# Mutating a nanobody against a Stenotrophomonas maltophilia cytosolic protein

Target, a cytosolic protein from Stenotrophomonas maltophilia: MYPPGENGIDGVYSHPDPPPDYVITEAKYNTGRLGGPYRDGTRQMDSEWINERLDSKVGVVEARRMRDAMNQGRVESILIRVAEDGTTQSYKLGMDGRVIGPSSF

Starting nanobody, numbered sequentially along the chain: QVQLQESGGGLVQAGGSLRLSCAASGSISNVFLYGWYRQAPGKLRELVAAIADDGSTHYADSVKGRFTISRDNAKNTVYLQMNSLKAEDTAVYYCNALSLAGRPLTQYWGQGTQVTVSS

Predicted structure:
Amino acid sequence: MYPPGENGIDGVYSHPDPPPDYVITEAKYNTGRLGGPYRDGTRQMDSEWINERLDSKVGVVEARRMRDAMNQGRVESILIRVAEDGTTQSYKLGMDGRVIGPSSF
Amino acid sequence: QVQLQESGGGLVQAGGSLRLSCAASGSISNVFLYGWYRQAPGKLRELVAAIADDGSTHYADSVKGRFTISRDNAKNTVYLQMNSLKAEDTAVYYCNALSLAGRPLTQYWGQGTQVTVSS
């Protein structure tokens, strides 16, 4: 388990209608921001940050499957922004943990 | 068919406690976030608390330290423990679930449970 404060990966979901094979999620409220850059050069939700946390999140066997899917571009990482009234906006995250556009989710 | 069902609301004296429950239908899948919202008459609906799949939580400033959201994954049930209740907590409380089974994501709302705090 990673250091205290913010948890590791919020959610990991196998998608019933691939692609993507998996969806990785982070929820933020109002103006909350993804973490980083950290001292090791990673940002929250970037590919290396995710990779370091997969075993602890889903176990070694599923983590291997997810890493294979990531290498094939079949994992979608998304930021879900939740407004005060419950409305949401979903954003696709790139390999560097930055928003690259809207998510289809 | 009811997808989310709230219970536990009622009348309580200021300073008292209530525990709300939200039972989710087994047909709801891939829920990444459960939330409690409330709406008082003449006011906008507001987020009270949310809990993600990893157990991380978020609270509105007005309830922080007094309310606790939790979940029991085996029962598909989310709870809101409300302590030190105040008159301004009077509202209809709604359970909400955000699901990634659909594209775009699907929101489910319960029908609401009334909480009334008397002084």

All structures and binding changes here come from a computational model's assessment of predicted interfaces, not from measurements.

## G102V

Binder G102, in CDR3, only grazes target F105. Model output for G102V: greatly impaired binding to the target. The candidate has no reliable pose, so there are no contacts to explain the loss.

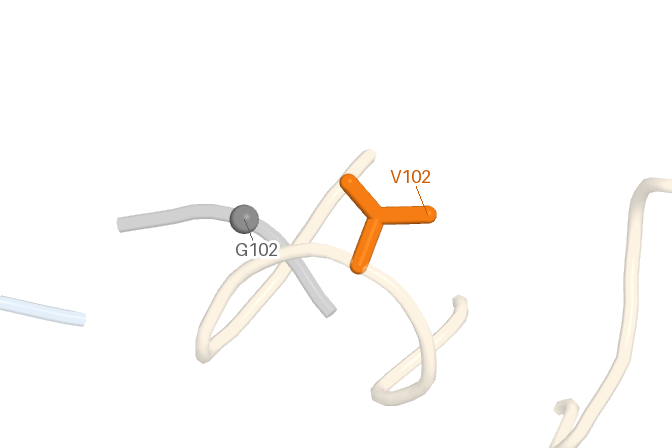
G102V laid onto the parent's pose, with no target residue close enough to draw; close-ups show old side chains in gray, new ones in orange and target residues in blue. Each close-up shows one of several predicted models, with close polar atoms joined by dashes; a bond that most other predictions lack is treated as absent in the text.

## D54N, H58M and L100A

In CDR2, binder D54 lies against the like-charged target D10, and H58 rests on target Y29. In CDR3, L100 contacts target Y13 and F105. The variant should bind about as well as the parent sequence, which stays unchanged.

N54 hydrogen-bonds along target N7 to D10, and M58 spreads over target A27, K28 and Y29, but A100 barely reaches its neighbors. Gains in CDR2 may offset lost packing in CDR3.

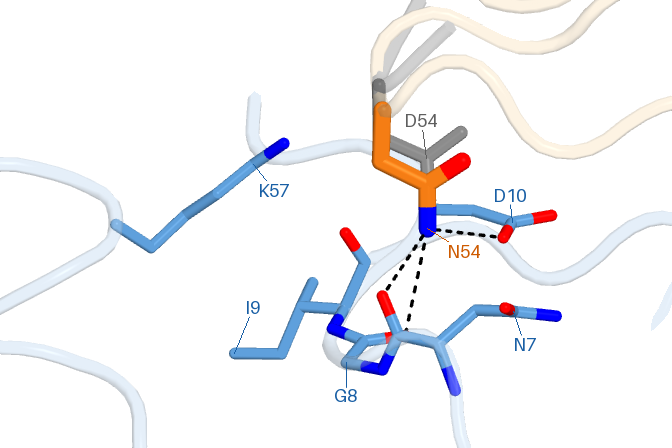
D54N with target N7, G8, I9, D10 and K57.

## S56Y

Binder S56, in CDR2, makes slight contact with target D10. In this model, S56Y appears to leave the binder worse at binding the target. The pose changes, with Y56 hydrogen-bonding to target D96 and lying against R98. The large ring may not fit the original arrangement.

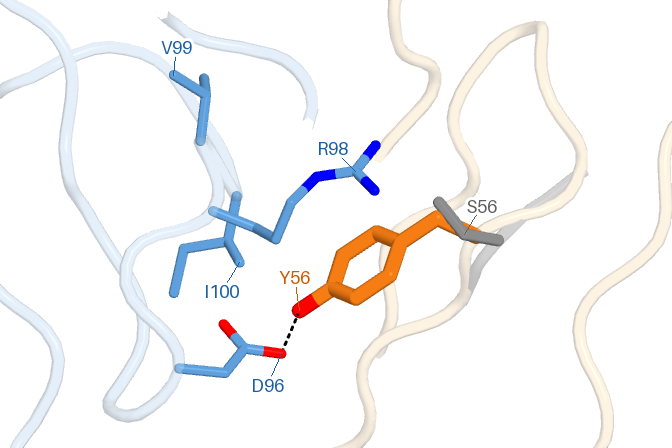
S56Y with target D96, R98, V99 and I100, the old binder laid onto the new pose.

## H58Y, L100I and P104N

Binder H58 contacts target Y29, L100 contacts target Y13 and F105, and P104 in CDR3 brushes target S104 and F105. The model says this combination weakens the interface.

Y58 and I100 keep the same partners, while N104 has no stable one. Hydrogen bonds from binder N30 to target S14 and from binder R103 to target S104 disappear. These losses may matter, but cannot be assigned to one mutation.

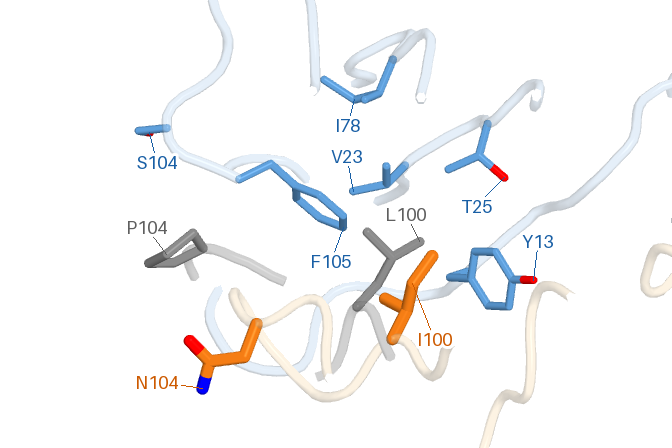
L100I and P104N with target Y13, V23, T25, S104 and F105.

## P104R

Binder P104 sits at the edge of target S104 and F105. Predicted consequence of P104R: weakened binding. R104 finds no lasting contact. Binder R103 gains a salt bridge to target D17, but its bond to target S104 goes, as does the bond from binder N30 to target S14. In this parent, proline may help position the loop.

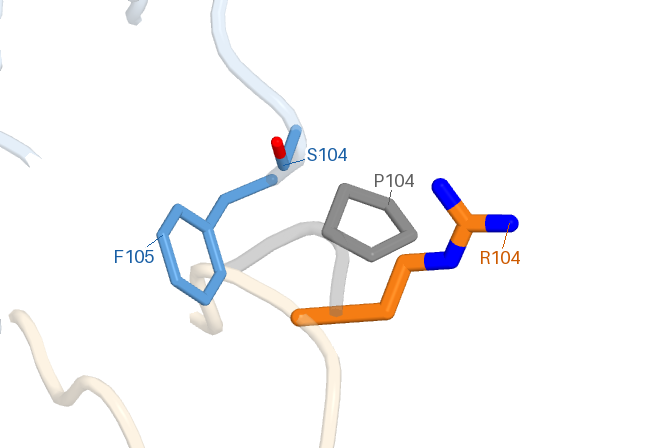
P104R with target S104 and F105.

## Q107F

Binder Q107, in CDR3, hydrogen-bonds to the backbone of target G86. Model output for Q107F: severely impaired binding. F107 settles against target T88, which binder L98 no longer contacts. Phenylalanine's side chain cannot replace the hydrogen bond, and the new packing seems a poor substitute.

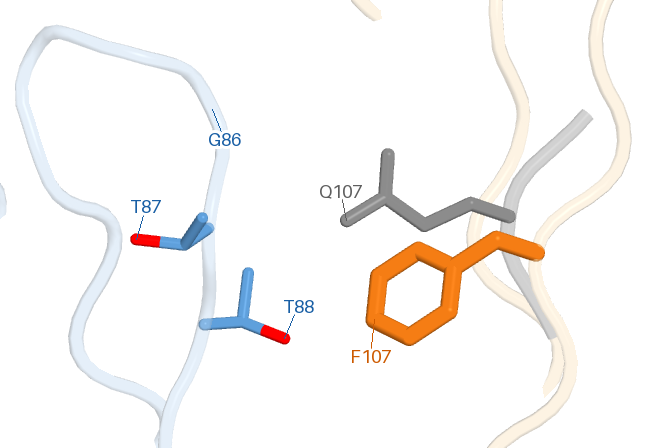
Q107F with target G86, T87 and T88.

## D53Y, L98A and L100V

Binder D53, in CDR2, skims target D10, Y13 and K57. In CDR3, L98 rests on target T88, and L100 on target Y13 and F105. This variant should bind much less tightly than the parent sequence.

Y53 adds little contact despite its size, and A98 has no steady partner. V100 keeps target Y13 and forms a backbone hydrogen bond with H15. Lost packing at binder position 98 is a plausible cause, though it is not isolated.

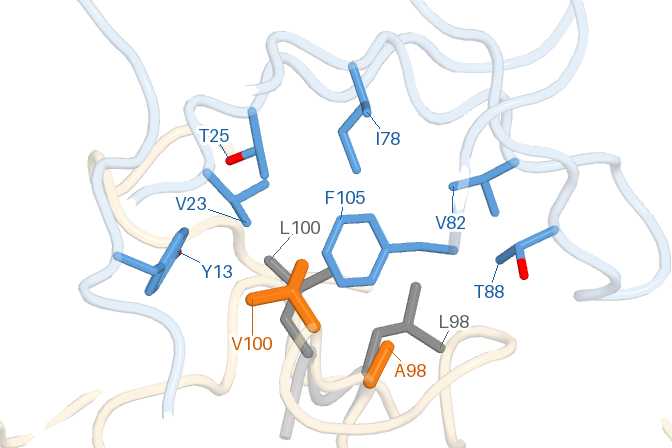
L100V and L98A with target Y13, V23, T25, V82, T88 and F105.

## A101S

Binder A101, in CDR3, only just reaches target P16. In this model, A101S appears to leave the binder no better or worse at binding, and it is not kept. S101 is equally peripheral, so its hydroxyl probably has little to act on.

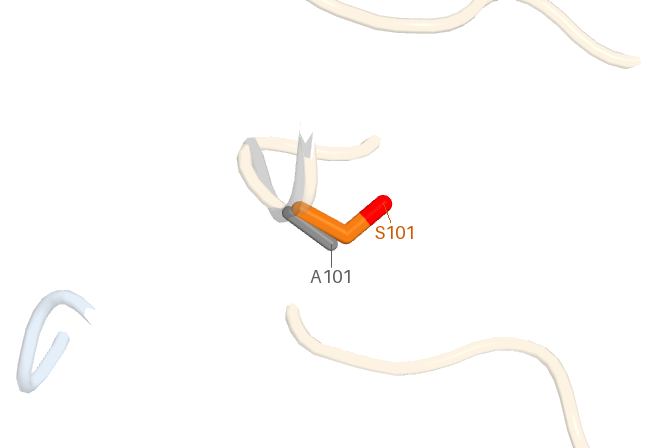
A101S, with no target residue close enough to draw.

## D53S

Binder D53 has only glancing contacts with target D10, Y13 and K57. The model says D53S leaves the interface about as strong, so the parent sequence stands. S53 hydrogen-bonds to target Y13 without clear benefit, suggesting that the negative charge here is dispensable.

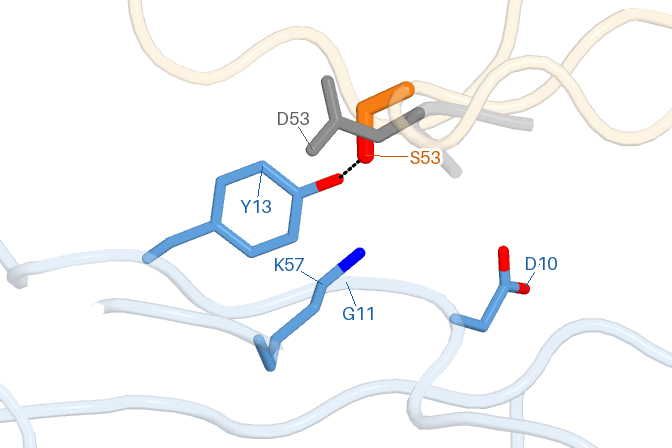
D53S with target D10, G11, Y13 and K57.

## D54G

Binder D54 presses against target D10, putting two negative charges close together. Predicted consequence of D54G: strengthened binding. This candidate becomes the parent sequence.

G54 makes a backbone-to-backbone hydrogen bond with target D10, and binder S56 now bonds to that residue too. Removing the repulsion probably lets CDR2 settle against this acidic loop.

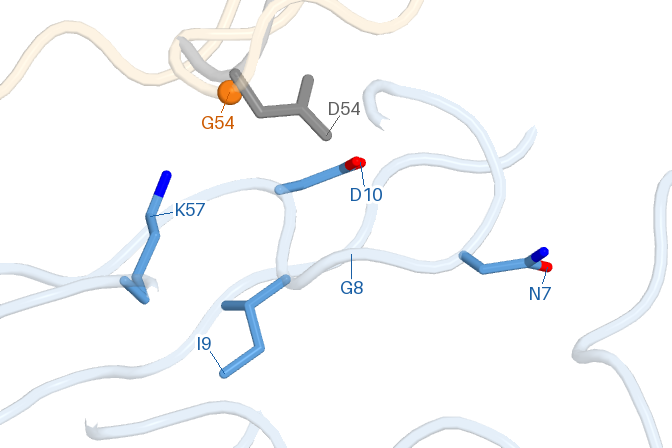
D54G with target N7, G8, I9, D10 and K57.

## R103E

Binder R103, in CDR3, hydrogen-bonds to target S104 and the P19 backbone, and lies against target S104 and F105. Model output for R103E: impaired binding. E103 retains only the F105 contact. Glutamate is shorter and cannot donate arginine's hydrogen bonds, and its charge may be unwelcome near target D17.

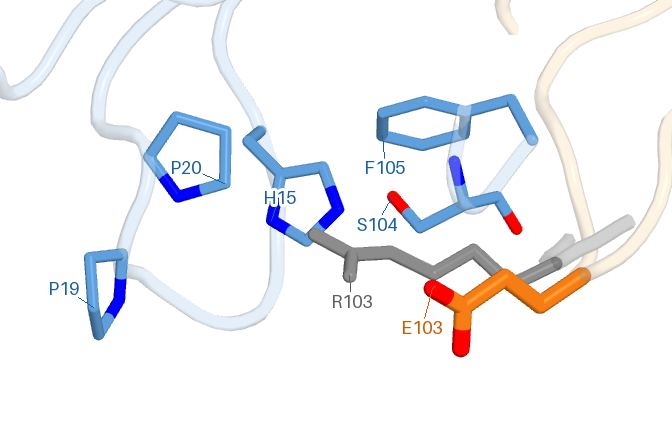
R103E with target H15, P19, P20, S104 and F105.

## F32R, L98S and L100V

Binder F32, in CDR1, contacts target Y13 and I80, while L98 contacts target T88 and L100 contacts target Y13 and F105. The variant should bind far less tightly than the parent sequence.

No trustworthy pose emerges. Replacing two hydrophobic interface residues with charged or polar ones is a likely cause, but the individual effects are unresolved.

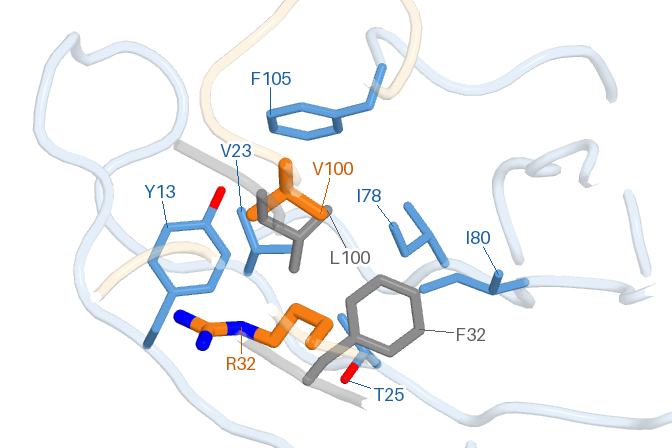
L100V and F32R with target Y13, V23, T25, I78, I80 and F105.

## V31I

Binder V31, in CDR1, lightly touches target Y13. In this model, V31I appears to leave binding essentially unchanged, and it is not carried forward. I31 touches the ring just as lightly, so the extra carbon seems to add nothing. A few contacts lapse elsewhere without evident cost.

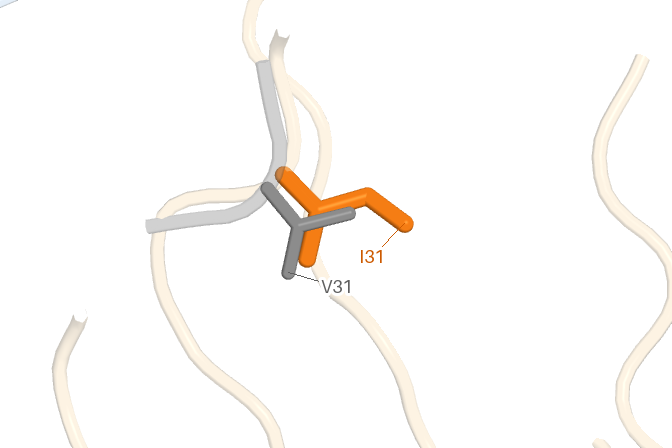
V31I, with no target residue close enough to draw.

## H58V

Binder H58 rests on the ring of target Y29. The model says H58V weakens the interface. V58 still contacts Y29, so the contacts alone do not explain the drop. A short, branched side chain may cover the ring less well.

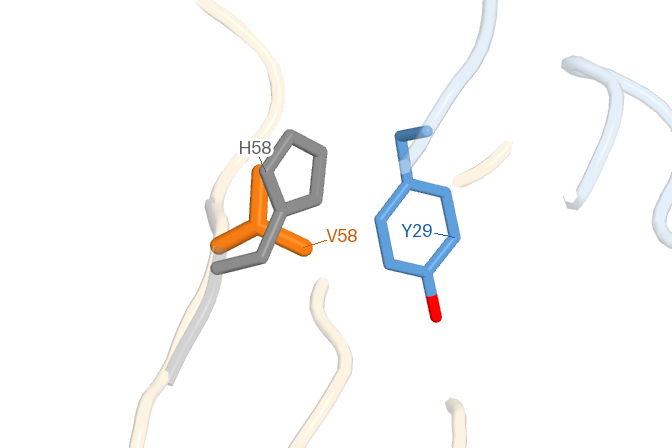
H58V with target Y29.

## D53Q

In the current parent sequence, binder D53 lies against target Y13. Predicted consequence of D53Q: preserved binding, with no change of parent. Q53 contacts target G11 and Y13 and hydrogen-bonds to Y13 and the V12 backbone. As with serine, new bonds bring no clear gain, perhaps because they merely replace bonds to water.

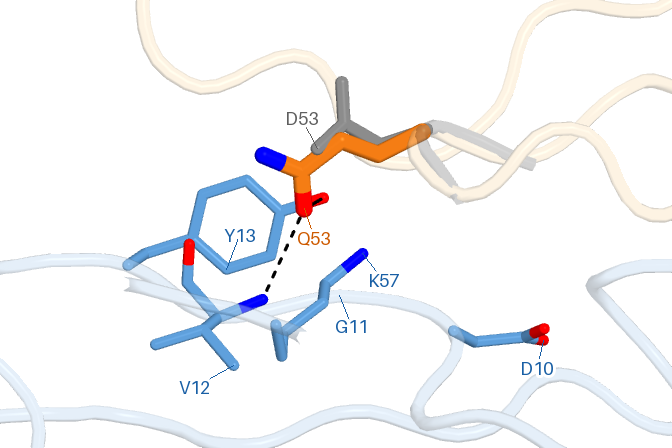
D53Q with target D10, G11, V12, Y13 and K57.

## L100V

Binder L100 sits against target Y13 and F105. Model output for L100V: improved binding. This becomes the new parent sequence.

V100 keeps both partners and adds target V23 and T25. Binder F32 also reaches target T25, and binder D53 hydrogen-bonds to target Y13. The compact side chain probably allows a closer fit against these strands. Its success alone suggests that the accompanying mutations caused the predicted losses in the two earlier candidates containing it.

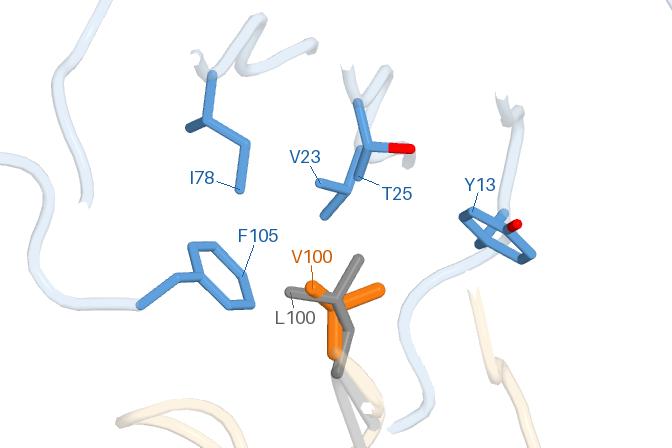
L100V with target Y13, V23, T25, I78 and F105.

## G54N

Binder G54 shares a backbone hydrogen bond with target D10. The G54N variant should bind about as well as the parent sequence, so glycine stays.

N54 keeps that bond and adds others along target N7 to D10, while binder A52 loses target D10 and binder D53 loses target Y13. Since glycine and asparagine fare alike, avoiding a negative charge seems to be what counts here.

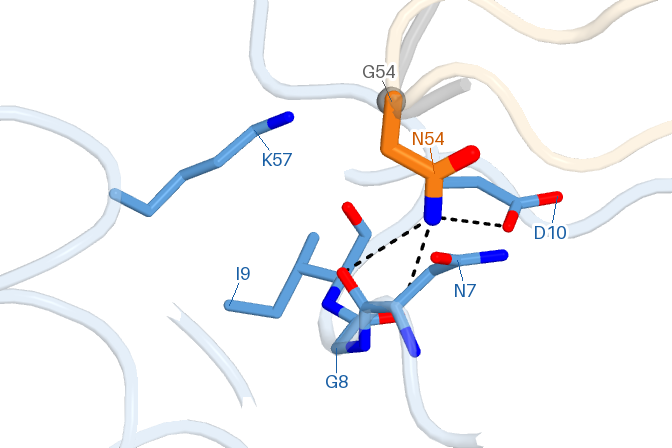
G54N with target N7, G8, I9, D10 and K57.

## L33I, G102V and P104R

Binder L33, in CDR1, contacts target A27 and Y29. G102 grazes target F105, and P104 grazes target S104 and F105. In this model, the three mutations appear to leave the binder better at binding, and all are carried forward.

I33 keeps only target A27, V102 rests on target P16, and R104 barely reaches target F105. Binder R103 now hydrogen-bonds with target H15 and D17 and forms a salt bridge with D17, suggesting a repositioned CDR3 tip. G102V and P104R were each unfavorable alone in the starting sequence, so their effects seem to depend on context. No single mutation can take the credit.

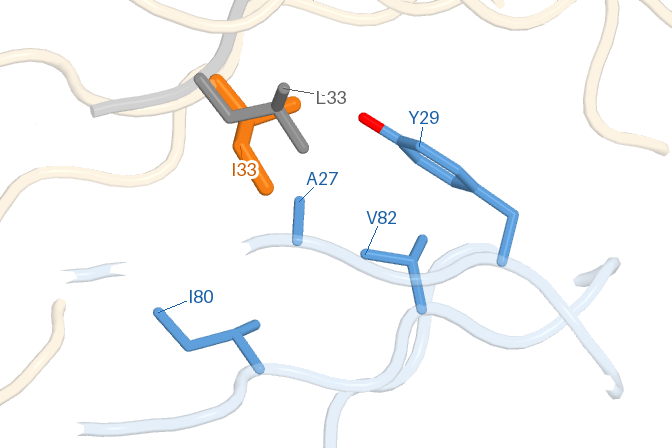
L33I with target A27, Y29, I80 and V82.

## V100L

Binder V100 now contacts target Y13 and V23. The model says V100L greatly weakens the interface, so valine stays.

L100 contacts target V23 and F105 but leaves Y13. Binder D53 loses its hydrogen bond to target Y13, and binder R103 loses its backbone bond to target H15. The longer leucine probably pushes the loop out of its close fit.

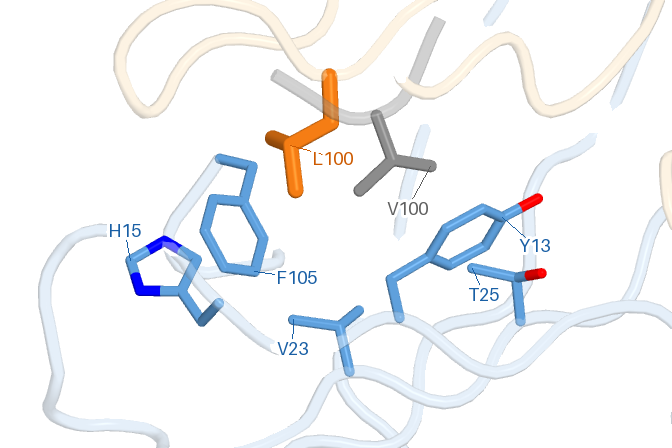
V100L with target Y13, H15, V23, T25 and F105.

## What the predictions favor

The best design carries L33I, D54G, L100V, G102V and P104R. It has a confidently modelled interface and is predicted to bind far better than the starting nanobody.

Final sequence: QVQLQESGGGLVQAGGSLRLSCAASGSISNVFIYGWYRQAPGKLRELVAAIADGGSTHYADSVKGRFTISRDNAKNTVYLQMNSLKAEDTAVYYCNALSVAVRRLTQYWGQGTQVTVSS

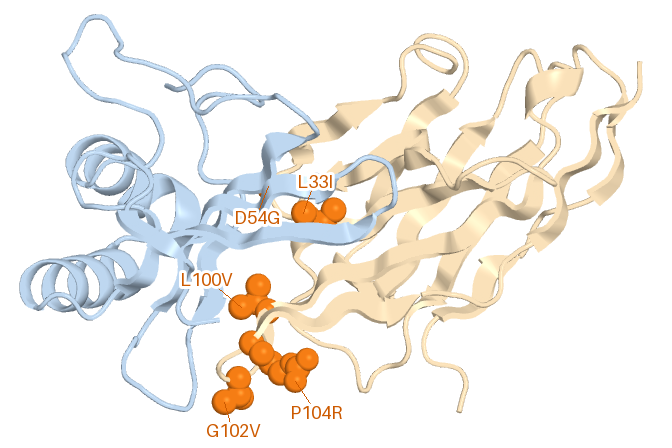
The final complex, with the target in pale blue, the binder in pale orange and side chains that differ from the start as orange spheres.

The predictions favor hydrophobic packing across the target's strands. Binder F32 covers target Y13, T25, A27 and I80, and binder L98 and L105 also meet I80. Binder position 100 does best with a compact valine against target Y13 and V23. At position 58, histidine suits target Y29 better than valine does.

Around this patch, the model favors specific polar contacts. Target D10 prefers an uncharged glycine or asparagine at binder position 54, with a small S56 nearby. Target H15 and D17 pair with binder R103. The target's E84 to G86 loop offers backbone hydrogen bonds to binder Q107 and to framework residues R45 and L47, which are not mutated here.

The changes to avoid are an acid at binder position 54 or 103, tyrosine at 56, phenylalanine at 107 and a return to leucine at 100. Removing hydrophobic bulk at 32 and 98 also looks risky, though it is tried only in combinations. Binder positions 31, 53 and 101 tolerate modest changes without predicted gain, while V102 and R104 are favored only together, alongside I33, in a parent that already has G54 and V100.